# Fitting a minibinder to a YCII-related protein

How can a small protein hold a surface where nonpolar side chains lie among amides and charges? Covering the nonpolar groups is generally favorable, but any polar group buried with them needs a partner to replace water. This is the problem posed by a helical patch and neighboring loop on the YCII-related domain-containing protein of Ophiocordyceps australis. Nothing here was measured: all structures and outcomes are a model's predictions.

Target sequence: MASSIAKKYDFIVLVPDKPNAQAKRLQVRPLHMQKLTPKVESGTWKLGGAILNELPKDDNPNGFNFAGSALICVAENKDQVIQQLRDDVYATEGVWDVDNAQIYPFICATR

Starting binder, 93 residues: SSPYEILRAEYRKRVKELLDDVFGLLYDILKILNGKNTDEINMIANAVIFIHSLVFGNYLSPEELKGIIETLEKIKAYLKKKLPEVIEEAKKQ

Backbone model:
Amino acid sequence: MASSIAKKYDFIVLVPDKPNAQAKRLQVRPLHMQKLTPKVESGTWKLGGAILNELPKDDNPNGFNFAGSALICVAENKDQVIQQLRDDVYATEGVWDVDNAQIYPFICATR
Amino acid sequence: SSPYEILRAEYRKRVKELLDDVFGLLYDILKILNGKNTDEINMIANAVIFIHSLVFGNYLSPEELKGIIETLEKIKAYLKKKLPEVIEEAKKQ
Repeated sequence: MASSIAKKYDFIVLVPDKPNAQAKRLQVRPLHMQKLTPKVESGTWKLGGAILNELPKDDNPNGFNFAGSALICVAENKDQVIQQLRDDVYATEGVWDVDNAQIYPFICATR
Repeated sequence: SSPYEILRAEYRKRVKELLDDVFGLLYDILKILNGKNTDEINMIANAVIFIHSLVFGNYLSPEELKGIIETLEKIKAYLKKKLPEVIEEAKKQ
């Protein structure tokens, strides 16, 4: 009976980059953005951005000290969120360390 | 749908097509550069990513979308010219 209605939840996600991933991240970033469009339009990803280890010096991404990504993902459970991360080009191209992602159910107070 | 909303939808569709094309060109260029990115190419990539966030994070008017279309067309034209230059330069290395 419960399986006839699939409830979805928001999850806040912090996914670290693998060591020495900056060059690969910058190379793959346009493909990641291109494939992001349907996730944003469907509402599957409500927020996404880069996390930095320190404040950026200027707007030049060659100088960004990337730590990973922050996302708000919509899914039925944590395993589905993990699968969404593993399917992303950042994961398949070796940018994201999905095994060490921090994933929590999330209640959004502001937008 | 109102004529305003029909025009807006048309312009959003064009913006999405241009973003797809521009991101494809940027990826092609960046793959060839293979970590030897110029500041110019990286700043263009940042600008296009910012445009993506504006379009999908905000309700934009047809006039705002038209301005974005014009900007993306100029970026696309630049990248289409740049790509063969990057390919030719890579052959020398």

The binder's first two helices lie against target residues Q27 to E41, and helix 2 also reaches the target loop region from D59 to N62. Each round mutates the current lead, the best design so far. Residues belong to the binder unless marked as the target's.

## Round 1

Problem: What does N42→Y + H52→M, both on helix 2, do to the starting design?

Solution: Predicted binding is weaker, so the starting design remains the lead. N42 hydrogen-bonds to target N62, and H52 to target T37. Their replacements touch the same partners without those bonds, and Y42 trades target P61 for target L26. Either mutation could be responsible.

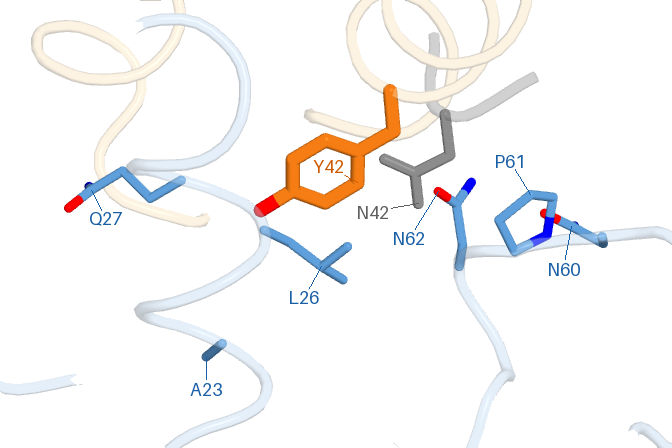
N42→Y near target L26, P61 and N62, with the old side chain gray, the new one orange and target residues blue. Throughout, dashed lines are the polar contacts of just the one model drawn; the text follows the consensus of the predictions, so the two can differ.

## Round 2

Problem: How does a larger ring on helix 1, Y27→W, fare?

Solution: It ranks far lower. Tryptophan keeps tyrosine's contacts with target Q27, V28 and L31 and reaches target E93, but the binder shifts, and K16 loses its salt bridge to target E41. The larger ring probably fits only by displacing the helix.

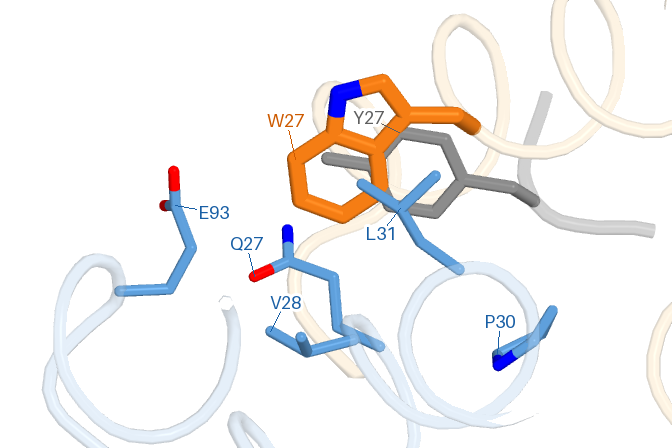
Y27→W beside target Q27, V28, L31 and E93.

## Round 3

Problem: What follows from F56→I on helix 2?

Solution: The modelled interaction gets weaker. Phenylalanine spans target T37, V40 and E41, whereas isoleucine only grazes target V40. The shorter, branched side chain seems to cover too little of this patch.

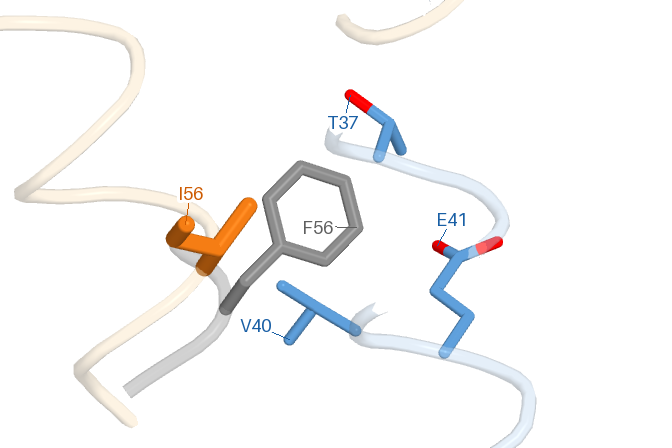
F56→I facing target T37, V40 and E41.

## Round 4

Problem: How does helix 2 respond to M43→H + H52→F?

Solution: The pair is predicted to be very damaging. M43 rests against target D59, while H43 has no stable partner. F52 adds contact with target L36 but cannot hydrogen-bond to target T37. The two effects cannot be separated.

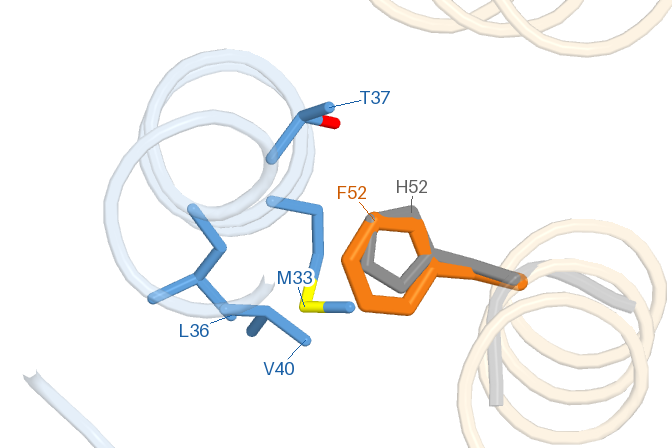
H52→F among target M33, L36, T37 and V40.

## Round 5

Problem: What happens when I49→Q puts an amide on helix 2?

Solution: Predicted binding is stronger, and this becomes the current lead. Glutamine keeps isoleucine's contacts with target R29 and M33 and adds a hydrogen bond to that arginine, a plausible source of the gain. Nearby, N46 replaces N42 in bonding to target N62.

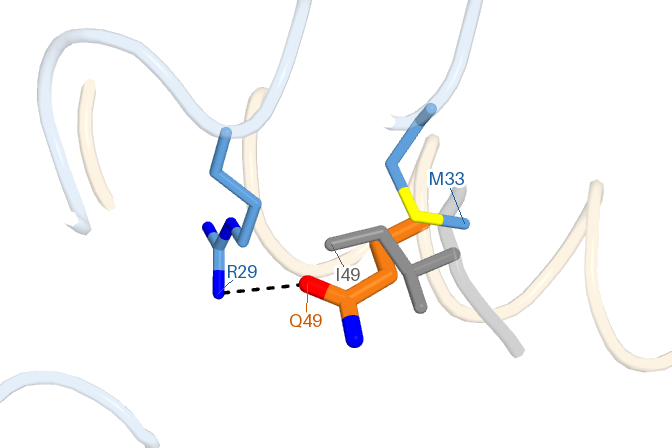
I49→Q next to target R29 and M33.

## Round 6

Problem: Does lengthening an acid on helix 2, D39→E, matter?

Solution: The ranking is about the same, and the current lead stays. Although D39 bonds to the target loop in the starting design, it has no lasting contact in this lead, and glutamate finds none either.

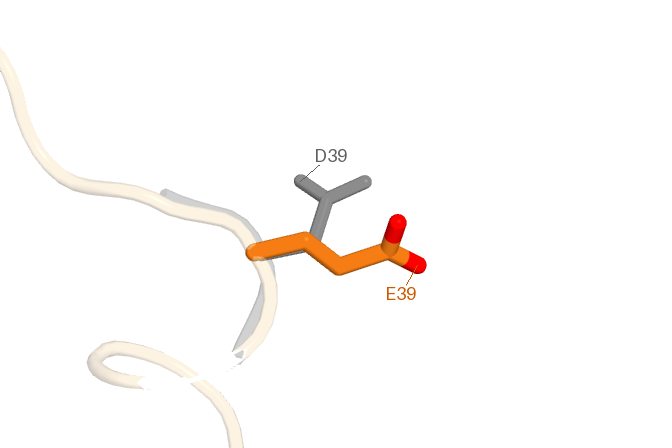
D39→E, with no target residue near enough to draw.

## Round 7

Problem: What comes of F23→W + N42→F, one on each contacting helix?

Solution: The pair is predicted to be tolerated, with no clear gain, and is not kept. W23 covers target P30, M33 and Q34 as phenylalanine does. F42 keeps contact with target N62 and adds target L26, while H52 loses its hydrogen bond to target T37.

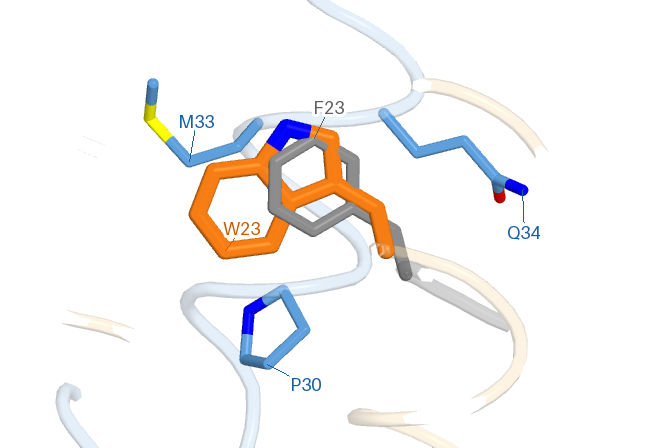
F23→W over target P30, M33 and Q34.

## Round 8

Problem: How does L30→V + N34→Y + N46→M, spanning helix 1, the connecting loop and helix 2, rank?

Solution: It ranks far lower. V30 loses leucine's contact with target P30, and position 34 only brushes target Q27 either way. M46 lies against target D59 and P61 but gives up asparagine's hydrogen bonds to target R29, N60 and N62. Lost packing and lost polar pairing may both contribute.

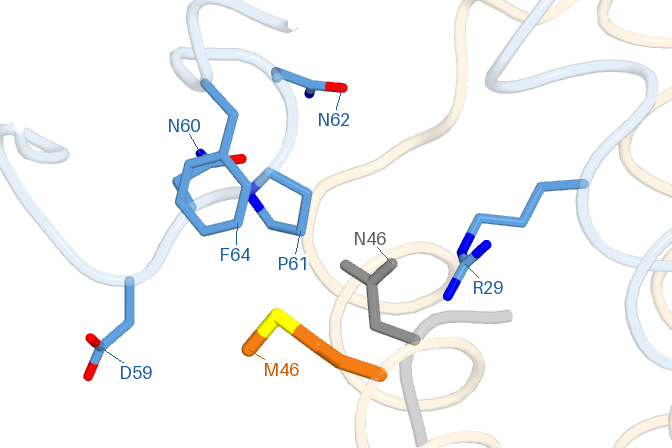
N46→M near target R29, D59, N60, P61 and N62.

## Round 9

Problem: What do two glutamates on helix 1, D20→E + L30→E, do?

Solution: The modelled interaction gets much weaker. E20 preserves aspartate's contacts with target Q34. E30 still meets target P30 but loses target Q27. Placing a charge where leucine covered a nonpolar proline ring is the likelier cost, though it is not tested alone.

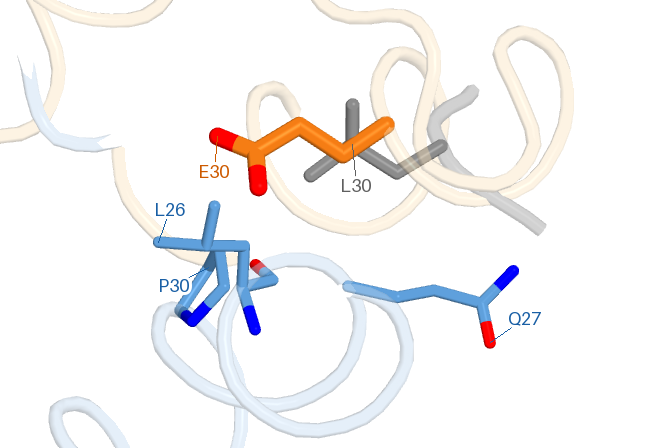
L30→E beside target L26, Q27 and P30.

## Round 10

Problem: What is the effect of adding an acid to helix 2 with A45→D?

Solution: Predicted binding is weaker, so the mutation is dropped. Alanine scarcely reaches target R29, while aspartate forms a salt bridge with it. That looks favorable, and the contacts do not explain the result.

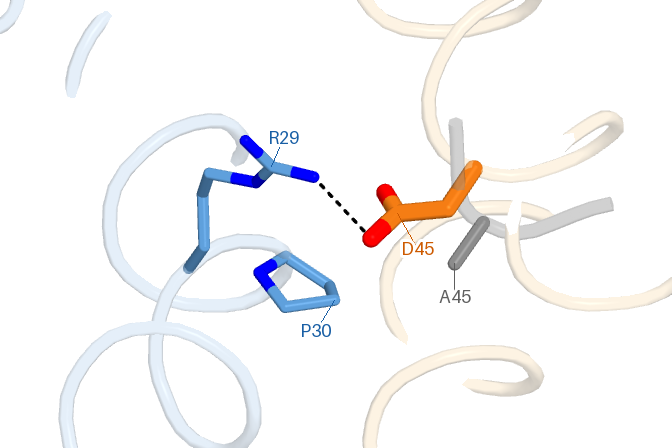
A45→D next to target R29 and P30.

## Round 11

Problem: How does K16→I + N42→V + P84→A, on helices 1, 2 and 3 respectively, fare?

Solution: It ranks higher and becomes the current lead. I16 gives up lysine's salt bridge to target E41, but R12 takes over. V42 sits against target P61 instead of target N62, and its backbone hydrogen-bonds to target R29. T38 and D39 gain bonds to the target loop region, while position 84 makes no steady contact before or after. A better-seated helix 2 may explain the gain, but no single mutation can be credited.

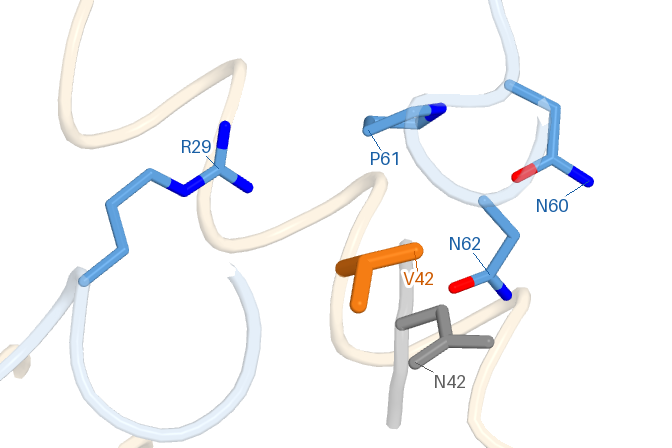
N42→V near target R29, N60, P61 and N62.

## Round 12

Problem: What happens with the more polar side chains of F23→Y + M43→Q?

Solution: Predicted binding is much weaker. Y23 retains contact with target P30, M33 and Q34, though its hydroxyl may be costly to bury. In the current lead M43 lies along target D59, N60 and P61, whereas Q43 merely skims target N62. The loop bonds from T38 and D39 also disappear.

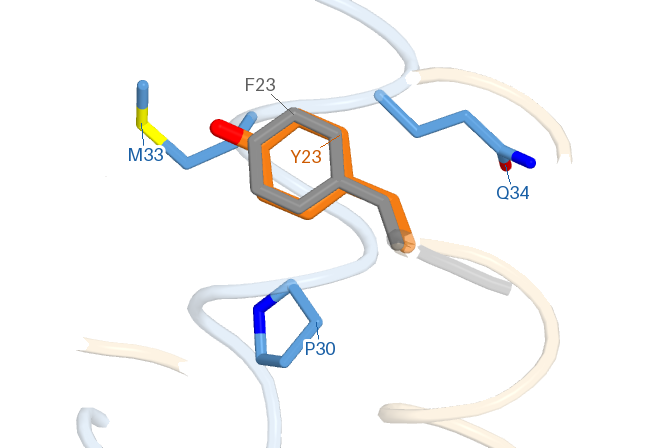
F23→Y over target P30, M33 and Q34.

## Round 13

Problem: What does Y27→E + L30→K + N46→A do across the two contacting helices?

Solution: It is predicted to be severely damaging. The variant cannot be placed reliably on the target, so its contacts are unknown. The mutations remove side chains that cover target Q27, V28, P30 and L31, plus an amide bonded to target R29, probably too much to lose together.

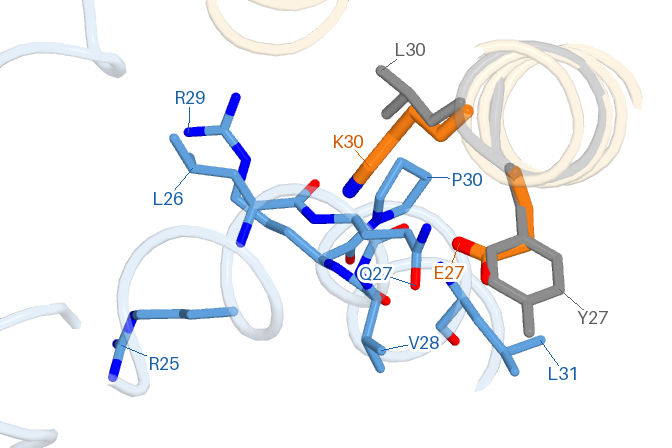
Y27→E + L30→K, laid onto the earlier design's pose, near target Q27, V28, P30 and L31.

## Round 14

Problem: How does A45→D + Q49→I, one helical turn apart, compare with the current lead?

Solution: The pair is predicted to be advantageous and is carried forward. Unlike alanine, D45 forms a salt bridge with target R29 and touches target P30. Q49 by now contacts only target M33, while I49 also lies against the arginine. Since A45→D alone ranks lower in round 10, its value appears to depend on its surroundings, perhaps the nonpolar neighbor or the round 11 mutations.

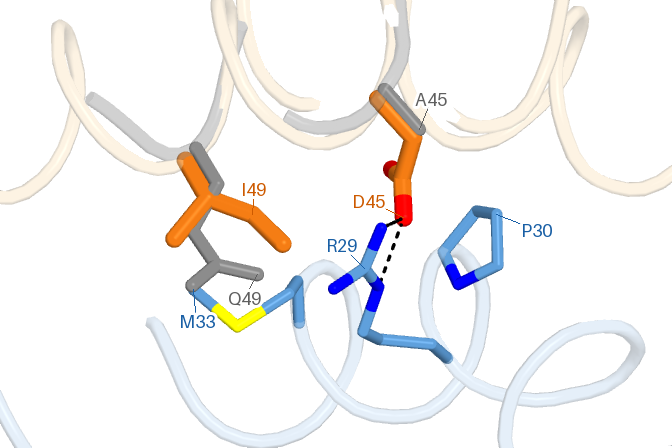
A45→D + Q49→I around target R29, P30 and M33.

## Round 15

Problem: What results from the smaller side chains of I16→V + F56→L?

Solution: Predicted binding hardly changes, and the current lead stays. Position 16 remains at the fringe, just reaching target T37. L56 keeps phenylalanine's contacts with target T37, V40 and E41, suggesting that coverage matters more here than aromaticity.

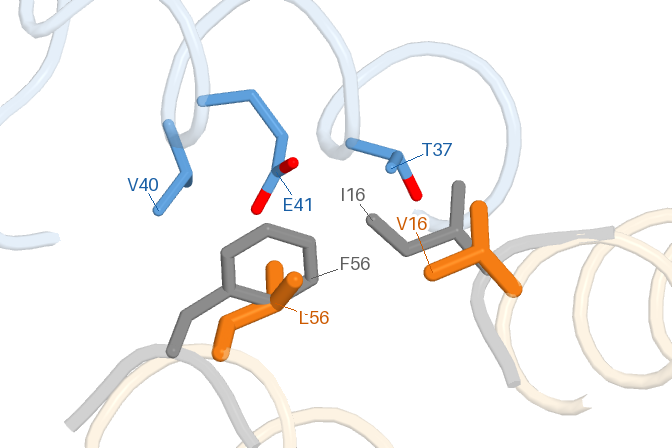
I16→V + F56→L facing target T37, V40 and E41.

## Round 16

Problem: Where does L30→Y + D45→L + I49→Q rank?

Solution: It ranks far lower. Y30 exchanges target P30 for target L26, while F23 loses target P30 and Y27 loses target Q27 and V28. L45 touches target R29 without a salt bridge, though Q49 hydrogen-bonds to it. Disturbed helix 1 packing and the missing charge are both plausible causes.

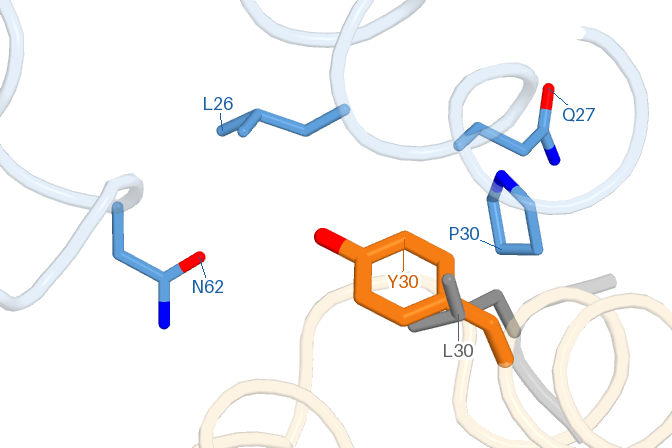
L30→Y among target L26, Q27, P30 and N62.

## Round 17

Problem: What is the effect of L30→G + F56→I, at opposite ends of the interface?

Solution: The modelled interaction gets weaker. Glycine leaves target P30 without leucine's cover and generally destabilizes helices. I56 reaches target V40 and E41 but misses target T37, echoing its poorer coverage in round 3.

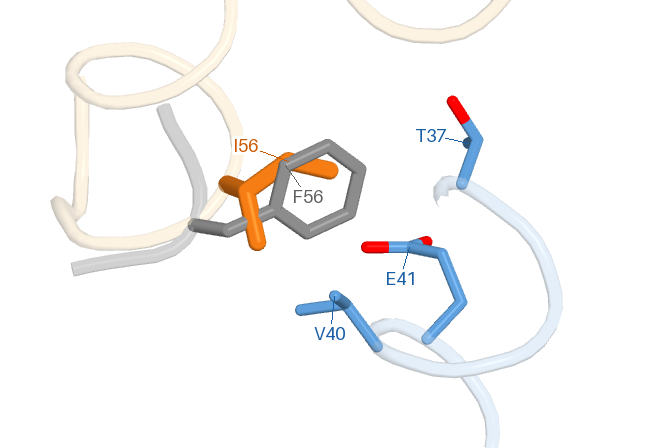
F56→I beside target T37, V40 and E41.

## Round 18

Problem: How does a smaller, polar side chain on helix 2, I49→T, fare?

Solution: It is predicted to be tolerated, ranking about level, and the current lead stays. Threonine keeps contact with target M33 but loses target R29, perhaps at little cost because D45 and N46 already engage that arginine.

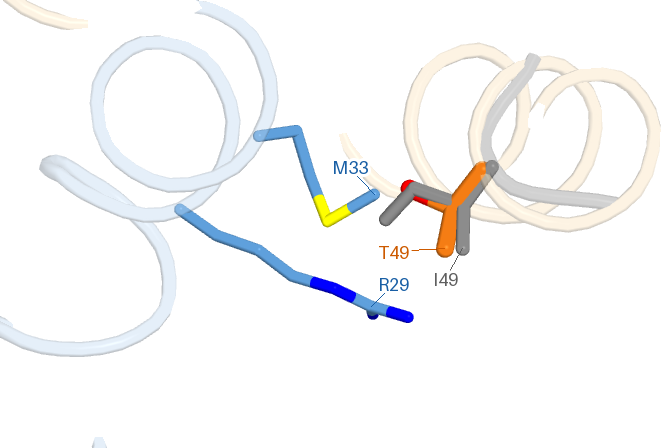
I49→T next to target R29 and M33.

## The resulting design and what the target wants

The overall best is the round 14 design, whose predicted binding is much stronger than the start's and whose interface is modelled with confidence. It carries K16→I + N42→V + A45→D + P84→A, with position 49 back at isoleucine.

Final sequence: SSPYEILRAEYRKRVIELLDDVFGLLYDILKILNGKNTDEIVMIDNAVIFIHSLVFGNYLSPEELKGIIETLEKIKAYLKKKLAEVIEEAKKQ

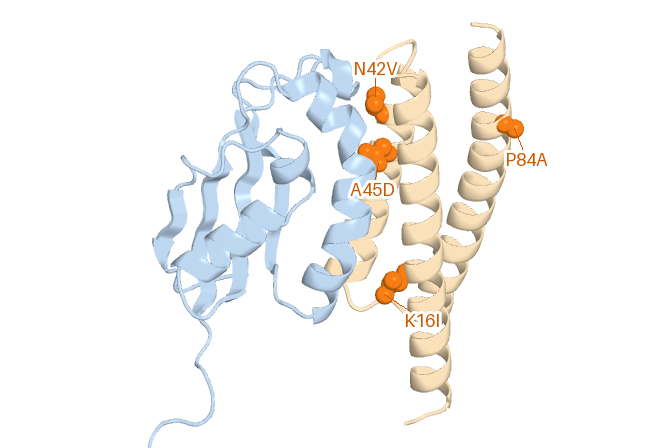
The whole final complex, with the target pale blue, the binder pale orange and side chains that differ from the start as orange spheres.

On helix 1, the predictions favor a largely nonpolar face of F23, L26, Y27 and L30 over the target stretch from Q27 to Q34. Tryptophan appears tolerated at 23 but is very damaging at 27. Every variant replacing L30 ranks lower, although each includes other mutations.

Around target R29, they favor an acid at 45 together with isoleucine or threonine at 49, and an amide at 46. V42 and M43 cover the target loop region, while T38 and D39 supply hydrogen bonds. At the other end, H52 bonds to target T37, R12 pairs with target E41, and position 56 does best with phenylalanine or leucine.

The predictions argue against isoleucine at 56 and, less directly, against charges on helix 1's nonpolar face, polar replacements for M43 and removal of the N46 amide. They also favor judging a salt bridge together with its neighbors, since the same charge pair appears in both a lower-ranked variant and the best design.